The target is the deazaflavin-dependent nitroreductase of Actinomycetes, possibly a single domain of it.

Target sequence: MAYLRIDGKLIVIGSFAGADVNPAWVHNLRANPAAHVEIGTESFDVIARELPPAERDAAFPKITAAAPGFGDYQAKTTRVIPLFELQPTN

Starting nanobody, numbered sequentially along the chain: QVQLVESGGGLVQAGGSLRLSCAASESTDRFIGMGWFRQAPGPEREFVATIFIRSGMKYYRNSVKGRFTISRDNAKNTVYLQMNNMKPEDTAVYYCAAEAHDEGNPFSEDVYWGQGTQVTVSS

Predicted complex (target, then binder):
């Protein structure tokens, strides 16, 4: 549940909680978007780009199709759940 | 309540290695992710490494890439941070953190923190 592939992009969901604050790793990702990622046997450097509101809203239906509970979660929280695209830097 | 207990901190010479452990009081399968943060003298804690439980995806701060490795032992409910080729700038209090869904509501998240373990790298 940490990531989804949407239209060829690697998307990470910032939170599933109804809490009023983002997870600690989201706060650090905003401050330090350059990171190294390991998924299975693959590893690569990325820049994490937080999706602007228009892109986030456009991605939302695809996210809820892949993770049906996400729509219910967004409806239960007063904060906008952030989405990040992980862009390989190679 | 979830409790996280760090161990393995201490004094090490530059170029040396340490392994930190973070033992959880519950099965780590309940967490979205677990990770390590550190706070040096100064205003801010900084992210070091995170492992996401379901996917196995690992995230590293670029300055520790190739030197630090995060791993998980499910049977022991423990996450490790192997720190190699350590540098004086790695000196900090290292905190384990875990993110979980609220038990009664899978769409809610709680963040749990350990009390920290001191790591000191001498030149």
């Amino acid at each position: 549940m940490a990531y989804l592939r949407i239209d060829g992009k690697l998307i990470v969901i910032g939170s599933f909680a109804g809490a009023d604050v983002n997870p600690a790793w989201v706060h650090n990702l905003r401050a330090n978007p350059a990171a190294h990622v390991e998924i299975g046997t693959e590893s690569f450097d990325v820049i994490a780009r937080e999706l602007p509101p228009a892109e986030r809203d456009a991605a939302f239906p695809k996210i809820t199709a892949a993770a049906p509970g996400f729509g219910d979660y967004q409806a239960k929280t007063t904060r906008v759940i952030p989405l990040f695209e992980l862009q390989p830097t190679n | 309540q979830v409790q996280l207990v760090e161990s393995g901190g201490g004094l090490v010479q530059a170029g040396g290695s340490l392994r930190l452990s973070c033992a959880a009081s519950e099965s780590t399968d309940r967490f979205i992710g677990m990770g390590w943060f550190r706070q040096a003298p100064g205003p801010e804690r900084e992210f070091v490494a995170t492992i996401f439980i379901r996917s196995g995806m690992k995230y590293y701060r670029n300055s520790v890439k190739g030197r630090f490795t995060i791993s998980r032992d499910n049977a022991k409910n423990t996450v490790y941070l192997q720190m190699n080729n350590m540098k004086p700038e790695d000196t900090a209090v290292y905190y384990c953190a875990a993110e979980a869904h609220d038990e009664g509501n899978p769409f809610s998240e709680d963040v749990y923190w350990g009390q920290g373990t001191q790591v000191t790298v001498s030149s």

All structures and binding effects described here are computed, and none has been measured.

The first trial changes the binder's tyrosine 59 to arginine in CDR2, and phenylalanine 107 to tyrosine and glutamate 109 to proline in CDR3. Predicted affinity is lower. Neither this variant nor the starting design docks convincingly, so contacts cannot explain the difference. The starting design remains the incumbent, the best so far, on which each trial is built.

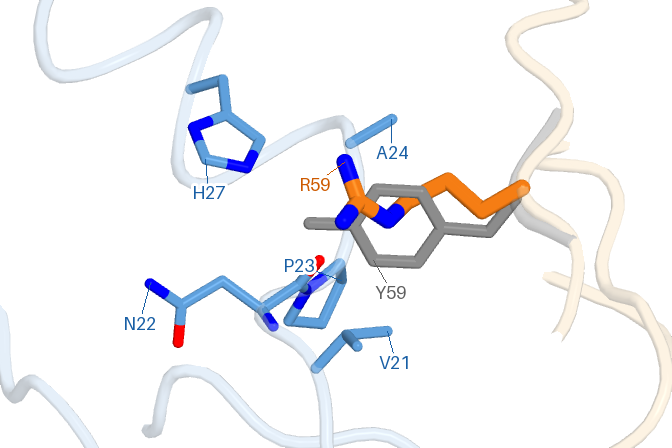
Tyrosine 59 to arginine near target Val21 to Ala24 and His27, with the old side chain gray, the new one orange and target residues blue. Dashes in these pictures mark polar contacts in a single prediction; the text follows the consensus of the predictions, so the two can differ.

Next come glutamate 99 to aspartate, phenylalanine 107 to leucine and glutamate 109 to valine, all in CDR3. The variant scores below the incumbent in the prediction. Smaller side chains and one less negative charge leave its placement just as uncertain.

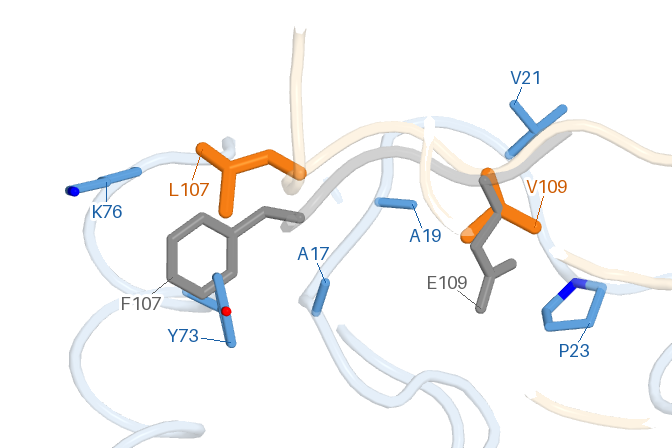
Phenylalanine 107 to leucine and glutamate 109 to valine, with target Ala17, Ala19, Val21 and Tyr73.

With tyrosine 59 to lysine, serine 108 to tyrosine and glutamate 109 to tryptophan, the modelled interaction gets weaker. Large rings offer surface to bury, but adding them to CDR3 here yields no dependable complex.

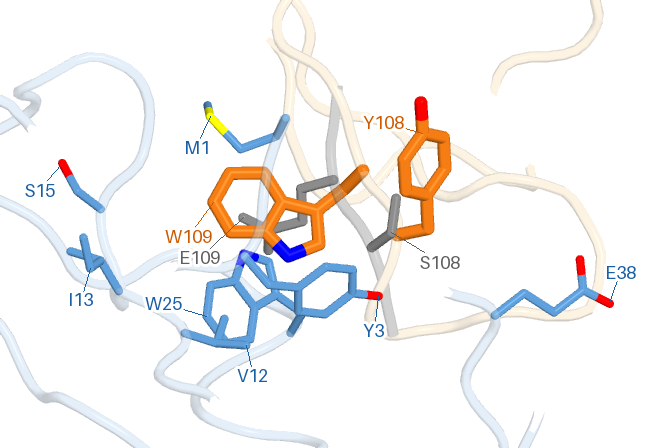
Serine 108 to tyrosine and glutamate 109 to tryptophan, with target Met1, Tyr3, Val12 and Trp25.

Lysine 58 to aspartate and tyrosine 59 to tryptophan together come out behind in the prediction. They reverse a charge and enlarge a ring in CDR2, and the binding mode stays unresolved.

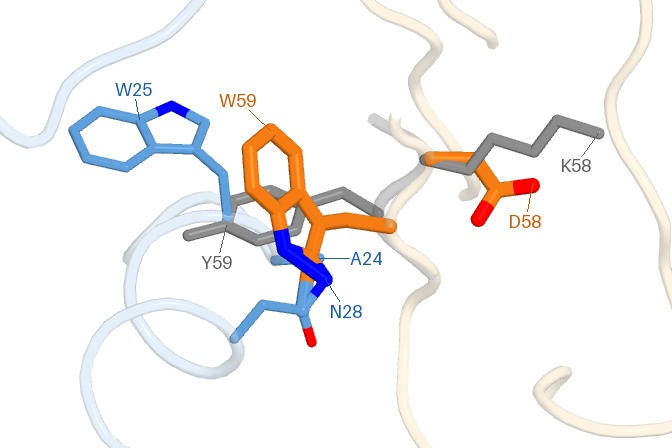
Lysine 58 to aspartate and tyrosine 59 to tryptophan, with target Ala24, Trp25 and Asn28.

Also in CDR2, phenylalanine 52 to tyrosine and serine 55 to tyrosine give lower predicted affinity. The model is again too uncertain to say what either ring touches.

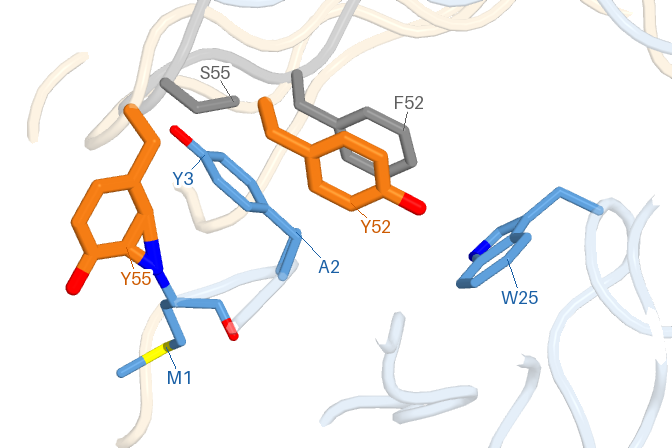
Phenylalanine 52 to tyrosine and serine 55 to tyrosine, with target Met1, Ala2, Tyr3 and Trp25.

The following trial takes serine 55 to glutamate and tyrosine 59 to glutamate, and the modelled interaction weakens. A more acidic CDR2 does not by itself settle the nanobody anywhere.

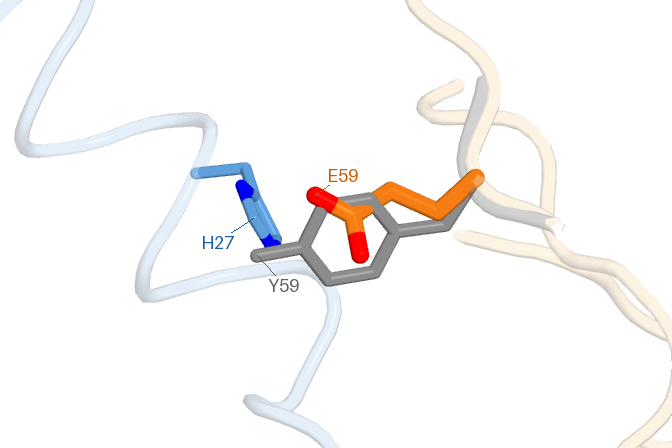
Tyrosine 59 to glutamate, with target His27.

Arginine 54 to tyrosine, tyrosine 59 to serine and glutamate 109 to aspartate score below the incumbent in the prediction. There is still no trustworthy interface to interpret, and the starting sequence stands.

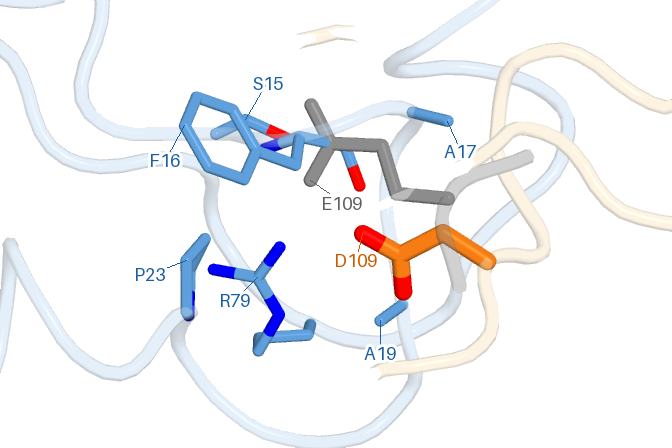
Glutamate 109 to aspartate, with target Ser15, Phe16, Ala17, Ala19 and Arg79.

The next combination is serine 55 to aspartate, glutamate 99 to aspartate and phenylalanine 107 to proline. Predicted affinity is higher, and this becomes the incumbent. A credible complex now appears, with the binder's Asp55 against target Tyr3, Asp99 against target Phe16 and Pro107 against target Tyr73. Proline restricts the backbone and sits well on aromatic rings, so it may help organize CDR3. The substitutions cannot be separated, though Asp99 has already appeared in other company without a gain.

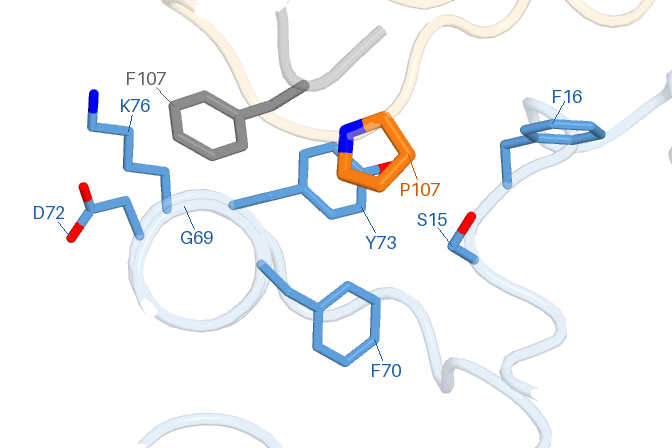
Phenylalanine 107 to proline, with target Phe16, Phe70, Asp72 and Tyr73.

On that background, glycine 33 to valine in CDR1 joins histidine 101 to tyrosine and valine 111 to tyrosine in CDR3. The modelled interaction gets much stronger, and all three are carried forward. Positions 33 and 101 previously had no lasting contact; now Val33 meets target Trp25 and Tyr101 lies against target Phe16. Position 111 trades a glancing approach to target Phe16 and Asn22 for packing against Ala24.

The nanobody also repositions. Its Phe47 reaches target Asn32, Tyr59 hydrogen-bonds to that residue's backbone, and Asp99 meets target Pro23, while contacts with target Leu86 and Ala34 fall away. Covering the target's aromatic rings plausibly contributes, but the gain belongs to the three substitutions and the new orientation together.

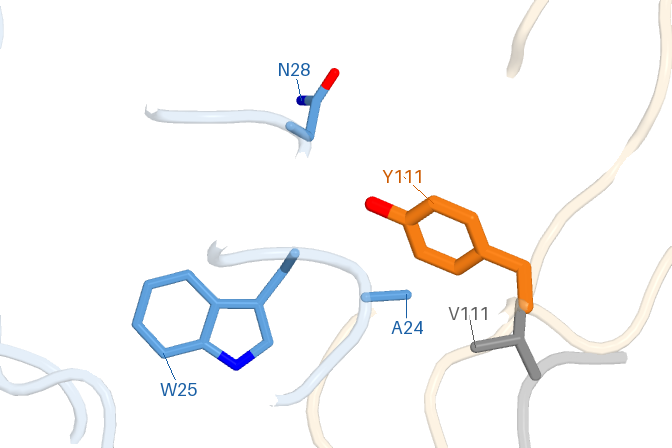
Valine 111 to tyrosine, with target Ala24, Trp25 and Asn28.

Tyrosine 59 to tryptophan, tyrosine 101 to phenylalanine and aspartate 110 to tryptophan come out far behind in the prediction. The incumbent's Tyr59 rests on target Leu29, Ala35 and Val37. Tryptophan keeps these and adds Met1 and Val12, but lacks the hydrogen bond to Asn32. Phe101 lets go of target Phe16, while Trp110 reaches target Met1 and Trp25 where aspartate only grazed Ala24. The binder shifts, pulling its Ile32 and Val33 off target Phe16 and Trp25, so the added bulk seems to cost more than it brings.

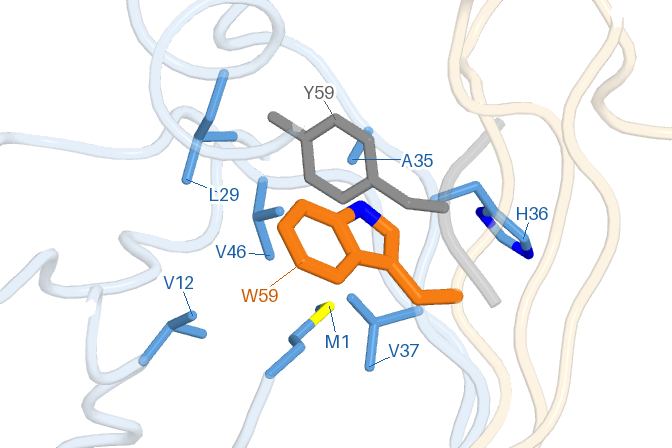
Tyrosine 59 to tryptophan, with target Met1, Val12, Leu29, Ala35 and Val37.

When tyrosine 59 to isoleucine is paired with glutamate 109 to glutamine, predicted affinity is lower. Ile59 only skims the target's strand residues and makes no bond to Asn32. Glu109 had touched target Val21 and hydrogen-bonded to His27, whereas Gln109 drifts toward Ser15, Phe16 and Ala19 as the binder moves. A carboxylate is a good partner for histidine, and the amide may be a poorer one, but either substitution could account for the loss.

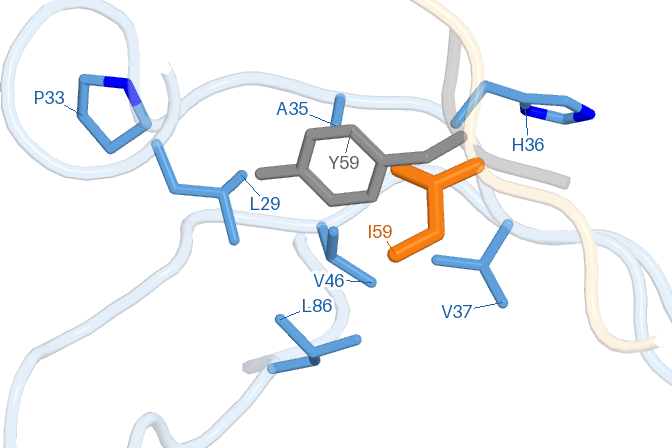
Tyrosine 59 to isoleucine, with target Leu29, Ala35, His36, Val37 and Leu86.

Phenylalanine 52 to arginine with tyrosine 59 to leucine makes the modelled interaction much weaker. Phe52 had covered target Ala2 and Trp25; arginine instead lies along target Tyr3 and bonds to its backbone. Leu59 leaves the tyrosine's patch for target Met1, and the displaced binder loses Val33's contact with target Trp25. A new hydrogen bond is apparently small compensation for removing two well-seated rings.

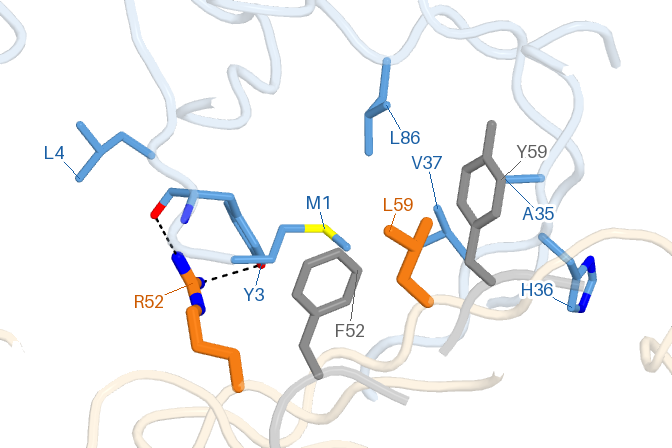
Phenylalanine 52 to arginine and tyrosine 59 to leucine, with target Met1, Tyr3, Ala35 and Val37.

Now phenylalanine 52 to tyrosine accompanies glutamate 109 to aspartate and aspartate 110 to asparagine. The variant scores far below the incumbent in the prediction. Tyr52 bonds to the backbone of target Met1 and lies along the first three residues, giving up Trp25. Neither Asp109 nor Asn110 holds a contact, and the binder moves. Aspartate keeps glutamate's charge but may be too short for target His27; equally, the new hydroxyl at 52 may favor a poorer orientation.

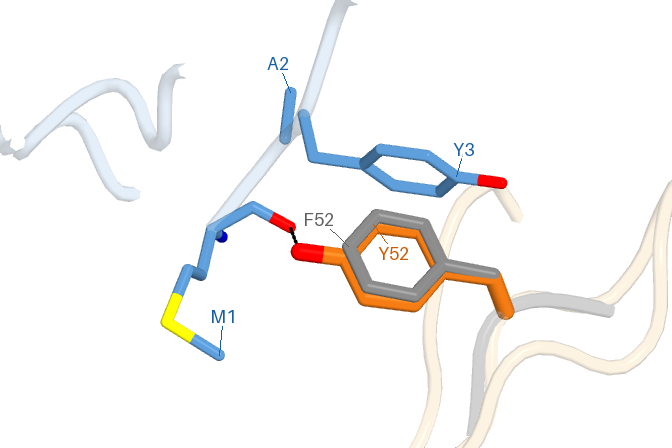
Phenylalanine 52 to tyrosine, with target Met1, Ala2 and Tyr3.

For tyrosine 59 to threonine plus proline 107 to leucine, predicted affinity is much lower. Thr59 merely brushes target His36 and Val37, probably lacking the reach of the ring. Pro107, which by now nestles against target Phe16, Ala19 and Val21, gives way to a leucine whose contact is a backbone hydrogen bond with target Gly18. Both CDR2 and CDR3 thus lose nonpolar contacts, and the nanobody sits differently.

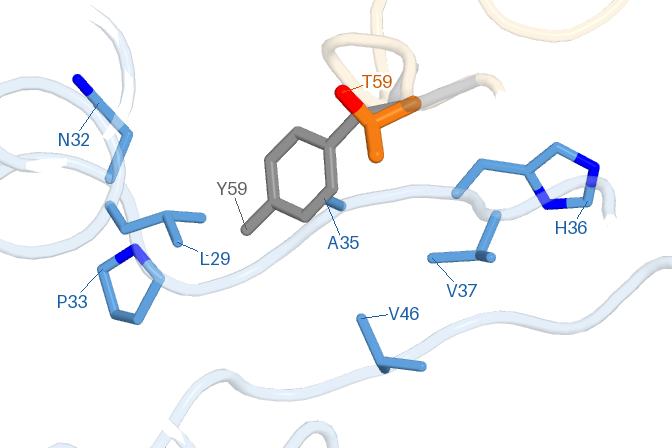
Tyrosine 59 to threonine, with target Leu29, Asn32, Ala35, His36 and Val37.

Tyrosine 59 to threonine returns with aspartate 110 to asparagine and tyrosine 111 to asparagine, and the variant comes out far behind in the prediction. Thr59 is again marginal, Asn110 has no stable partner, and Asn111 leaves target Ala24 to graze Phe16. The binder's Ile32 and Val33 lose their aromatic partners as it shifts. Small polar side chains seem unable to stand in for these tyrosines, though their separate costs are unknown.

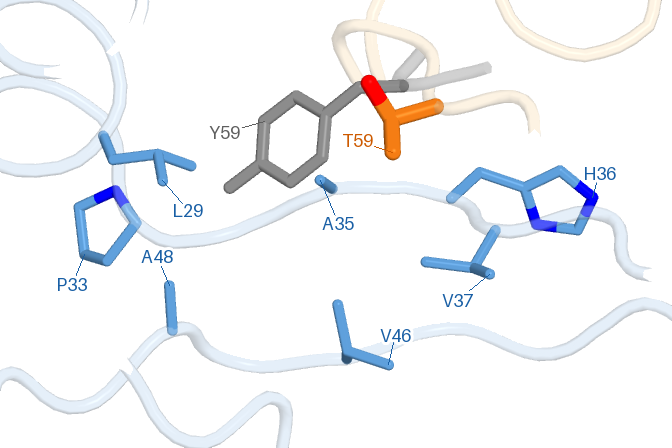
Tyrosine 59 to threonine, with target Leu29, Pro33, Ala35, His36 and Val37.

With aspartate 55 to tyrosine, serine 108 to tryptophan and tyrosine 111 to leucine, the modelled interaction gets far weaker. No reliable docking survives. Asp55 had bonded to the backbone of target Ala2 and leaned on Tyr3, Ser108 had lightly touched target Phe16, Val21 and Asn22, and Tyr111 had covered target Ala24. Crowding by the new rings is possible, but there are no new contacts to test that against.

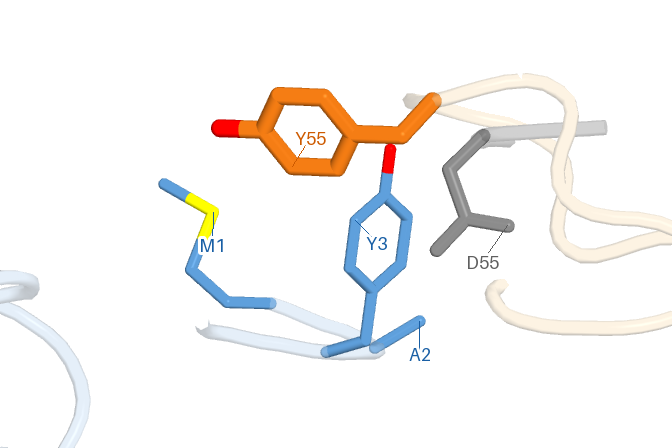
Aspartate 55 to tyrosine, with target Met1, Ala2 and Tyr3.

Threonine 50 to histidine in CDR2 and serine 108 to glutamine in CDR3 raise predicted affinity, and both enter the incumbent. Thr50 had no persistent contact, while histidine just reaches target Trp25, Asn28 and Leu29. Gln108 skims the same target residues as serine did, and the neighboring Glu109 gains contact with target Asn22. The longer polar side chains may fill gaps without disturbing the orientation, although such light contacts explain the gain only partly.

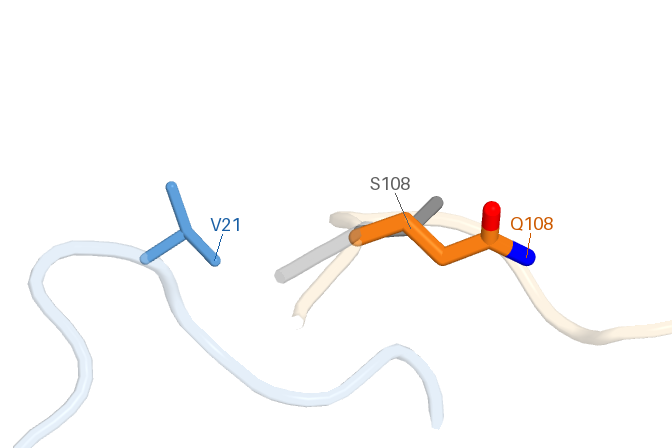
Serine 108 to glutamine, with target Val21.

Methionine 57 to asparagine and proline 107 to serine give much lower predicted affinity. The model can no longer place the binder with confidence. Met57 had spread across target Tyr3, Val37, Ile39 and Leu86, and Pro107 had rested on target Phe16 and Ala19. Polar replacements presumably suit these nonpolar surfaces poorly, and serine also loosens the backbone, but the two effects are not separated.

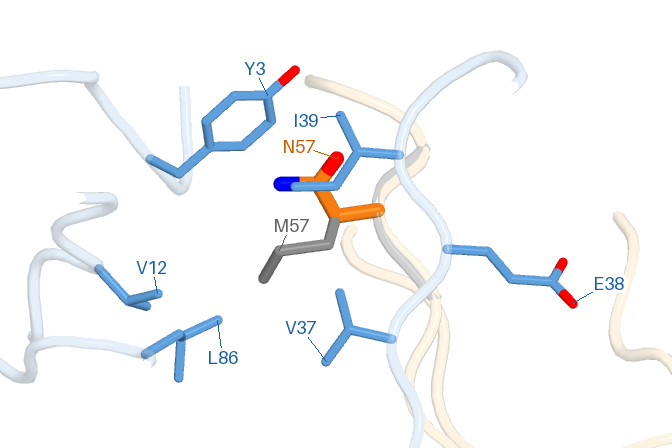
Methionine 57 to asparagine, with target Tyr3, Val12, Val37, Ile39 and Leu86.

The best design overall is therefore the one that acquired His50 and Gln108, on top of Val33, Asp55, Asp99, Tyr101, Pro107 and Tyr111. Its predicted affinity is far higher than the starting nanobody's, and its interface is modelled with confidence.

Final sequence: QVQLVESGGGLVQAGGSLRLSCAASESTDRFIVMGWFRQAPGPEREFVAHIFIRDGMKYYRNSVKGRFTISRDNAKNTVYLQMNNMKPEDTAVYYCAADAYDEGNPPQEDYYWGQGTQVTVSS

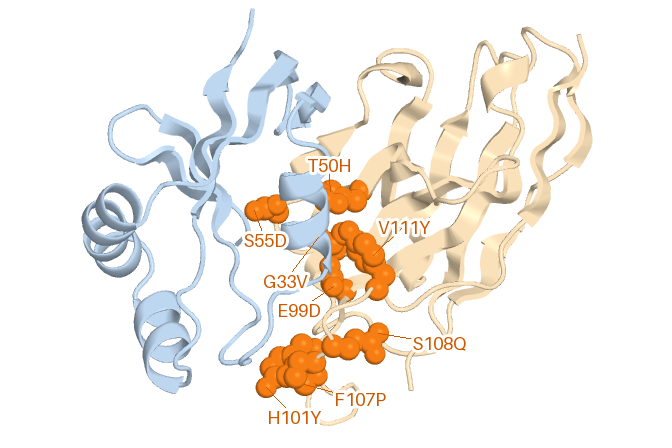
The whole final complex, with the target pale blue, the binder pale orange and side chains that differ from the start as orange spheres.

The predictions favor a binder that covers the target's Phe16 and Trp25 with nonpolar surface. The binder's Ile32, Tyr101 and Pro107 gather around Phe16, while Val33, Phe52 and Tyr111 meet Trp25. In CDR2, the favored side chains are a flexible hydrophobic methionine at 57, for the target patch around Val37 and Ile39, and tyrosine at 59, which both covers target Leu29, Ala35 and Val37 and bonds to the backbone of Asn32 and Pro33.

Acidic side chains are favored where they have specific partners: Asp55 at the backbone of target Ala2 and Tyr3, Asp99 at the backbone of target Ala24 and Trp25, and Glu109 at target His27. The binder's Lys58 and Tyr60 pair backbone to backbone with target Glu38 and His36. From the framework, Phe47 lies against target Asn28 and Asn32, Asn62 bonds to the backbone of target His36, and Lys65 forms a salt bridge with target Asp45. Positions 50 and 108 accommodate moderately sized polar residues.

The predictions disfavor variants that replace Phe52, Tyr59 or Glu109, put small polar residues at 57, 107 or 111, or add large rings at 55, 108 or 110. Since every substitution was tried in combination, these are tendencies, and their common thread is that new contacts do not pay when they displace the binder from this arrangement.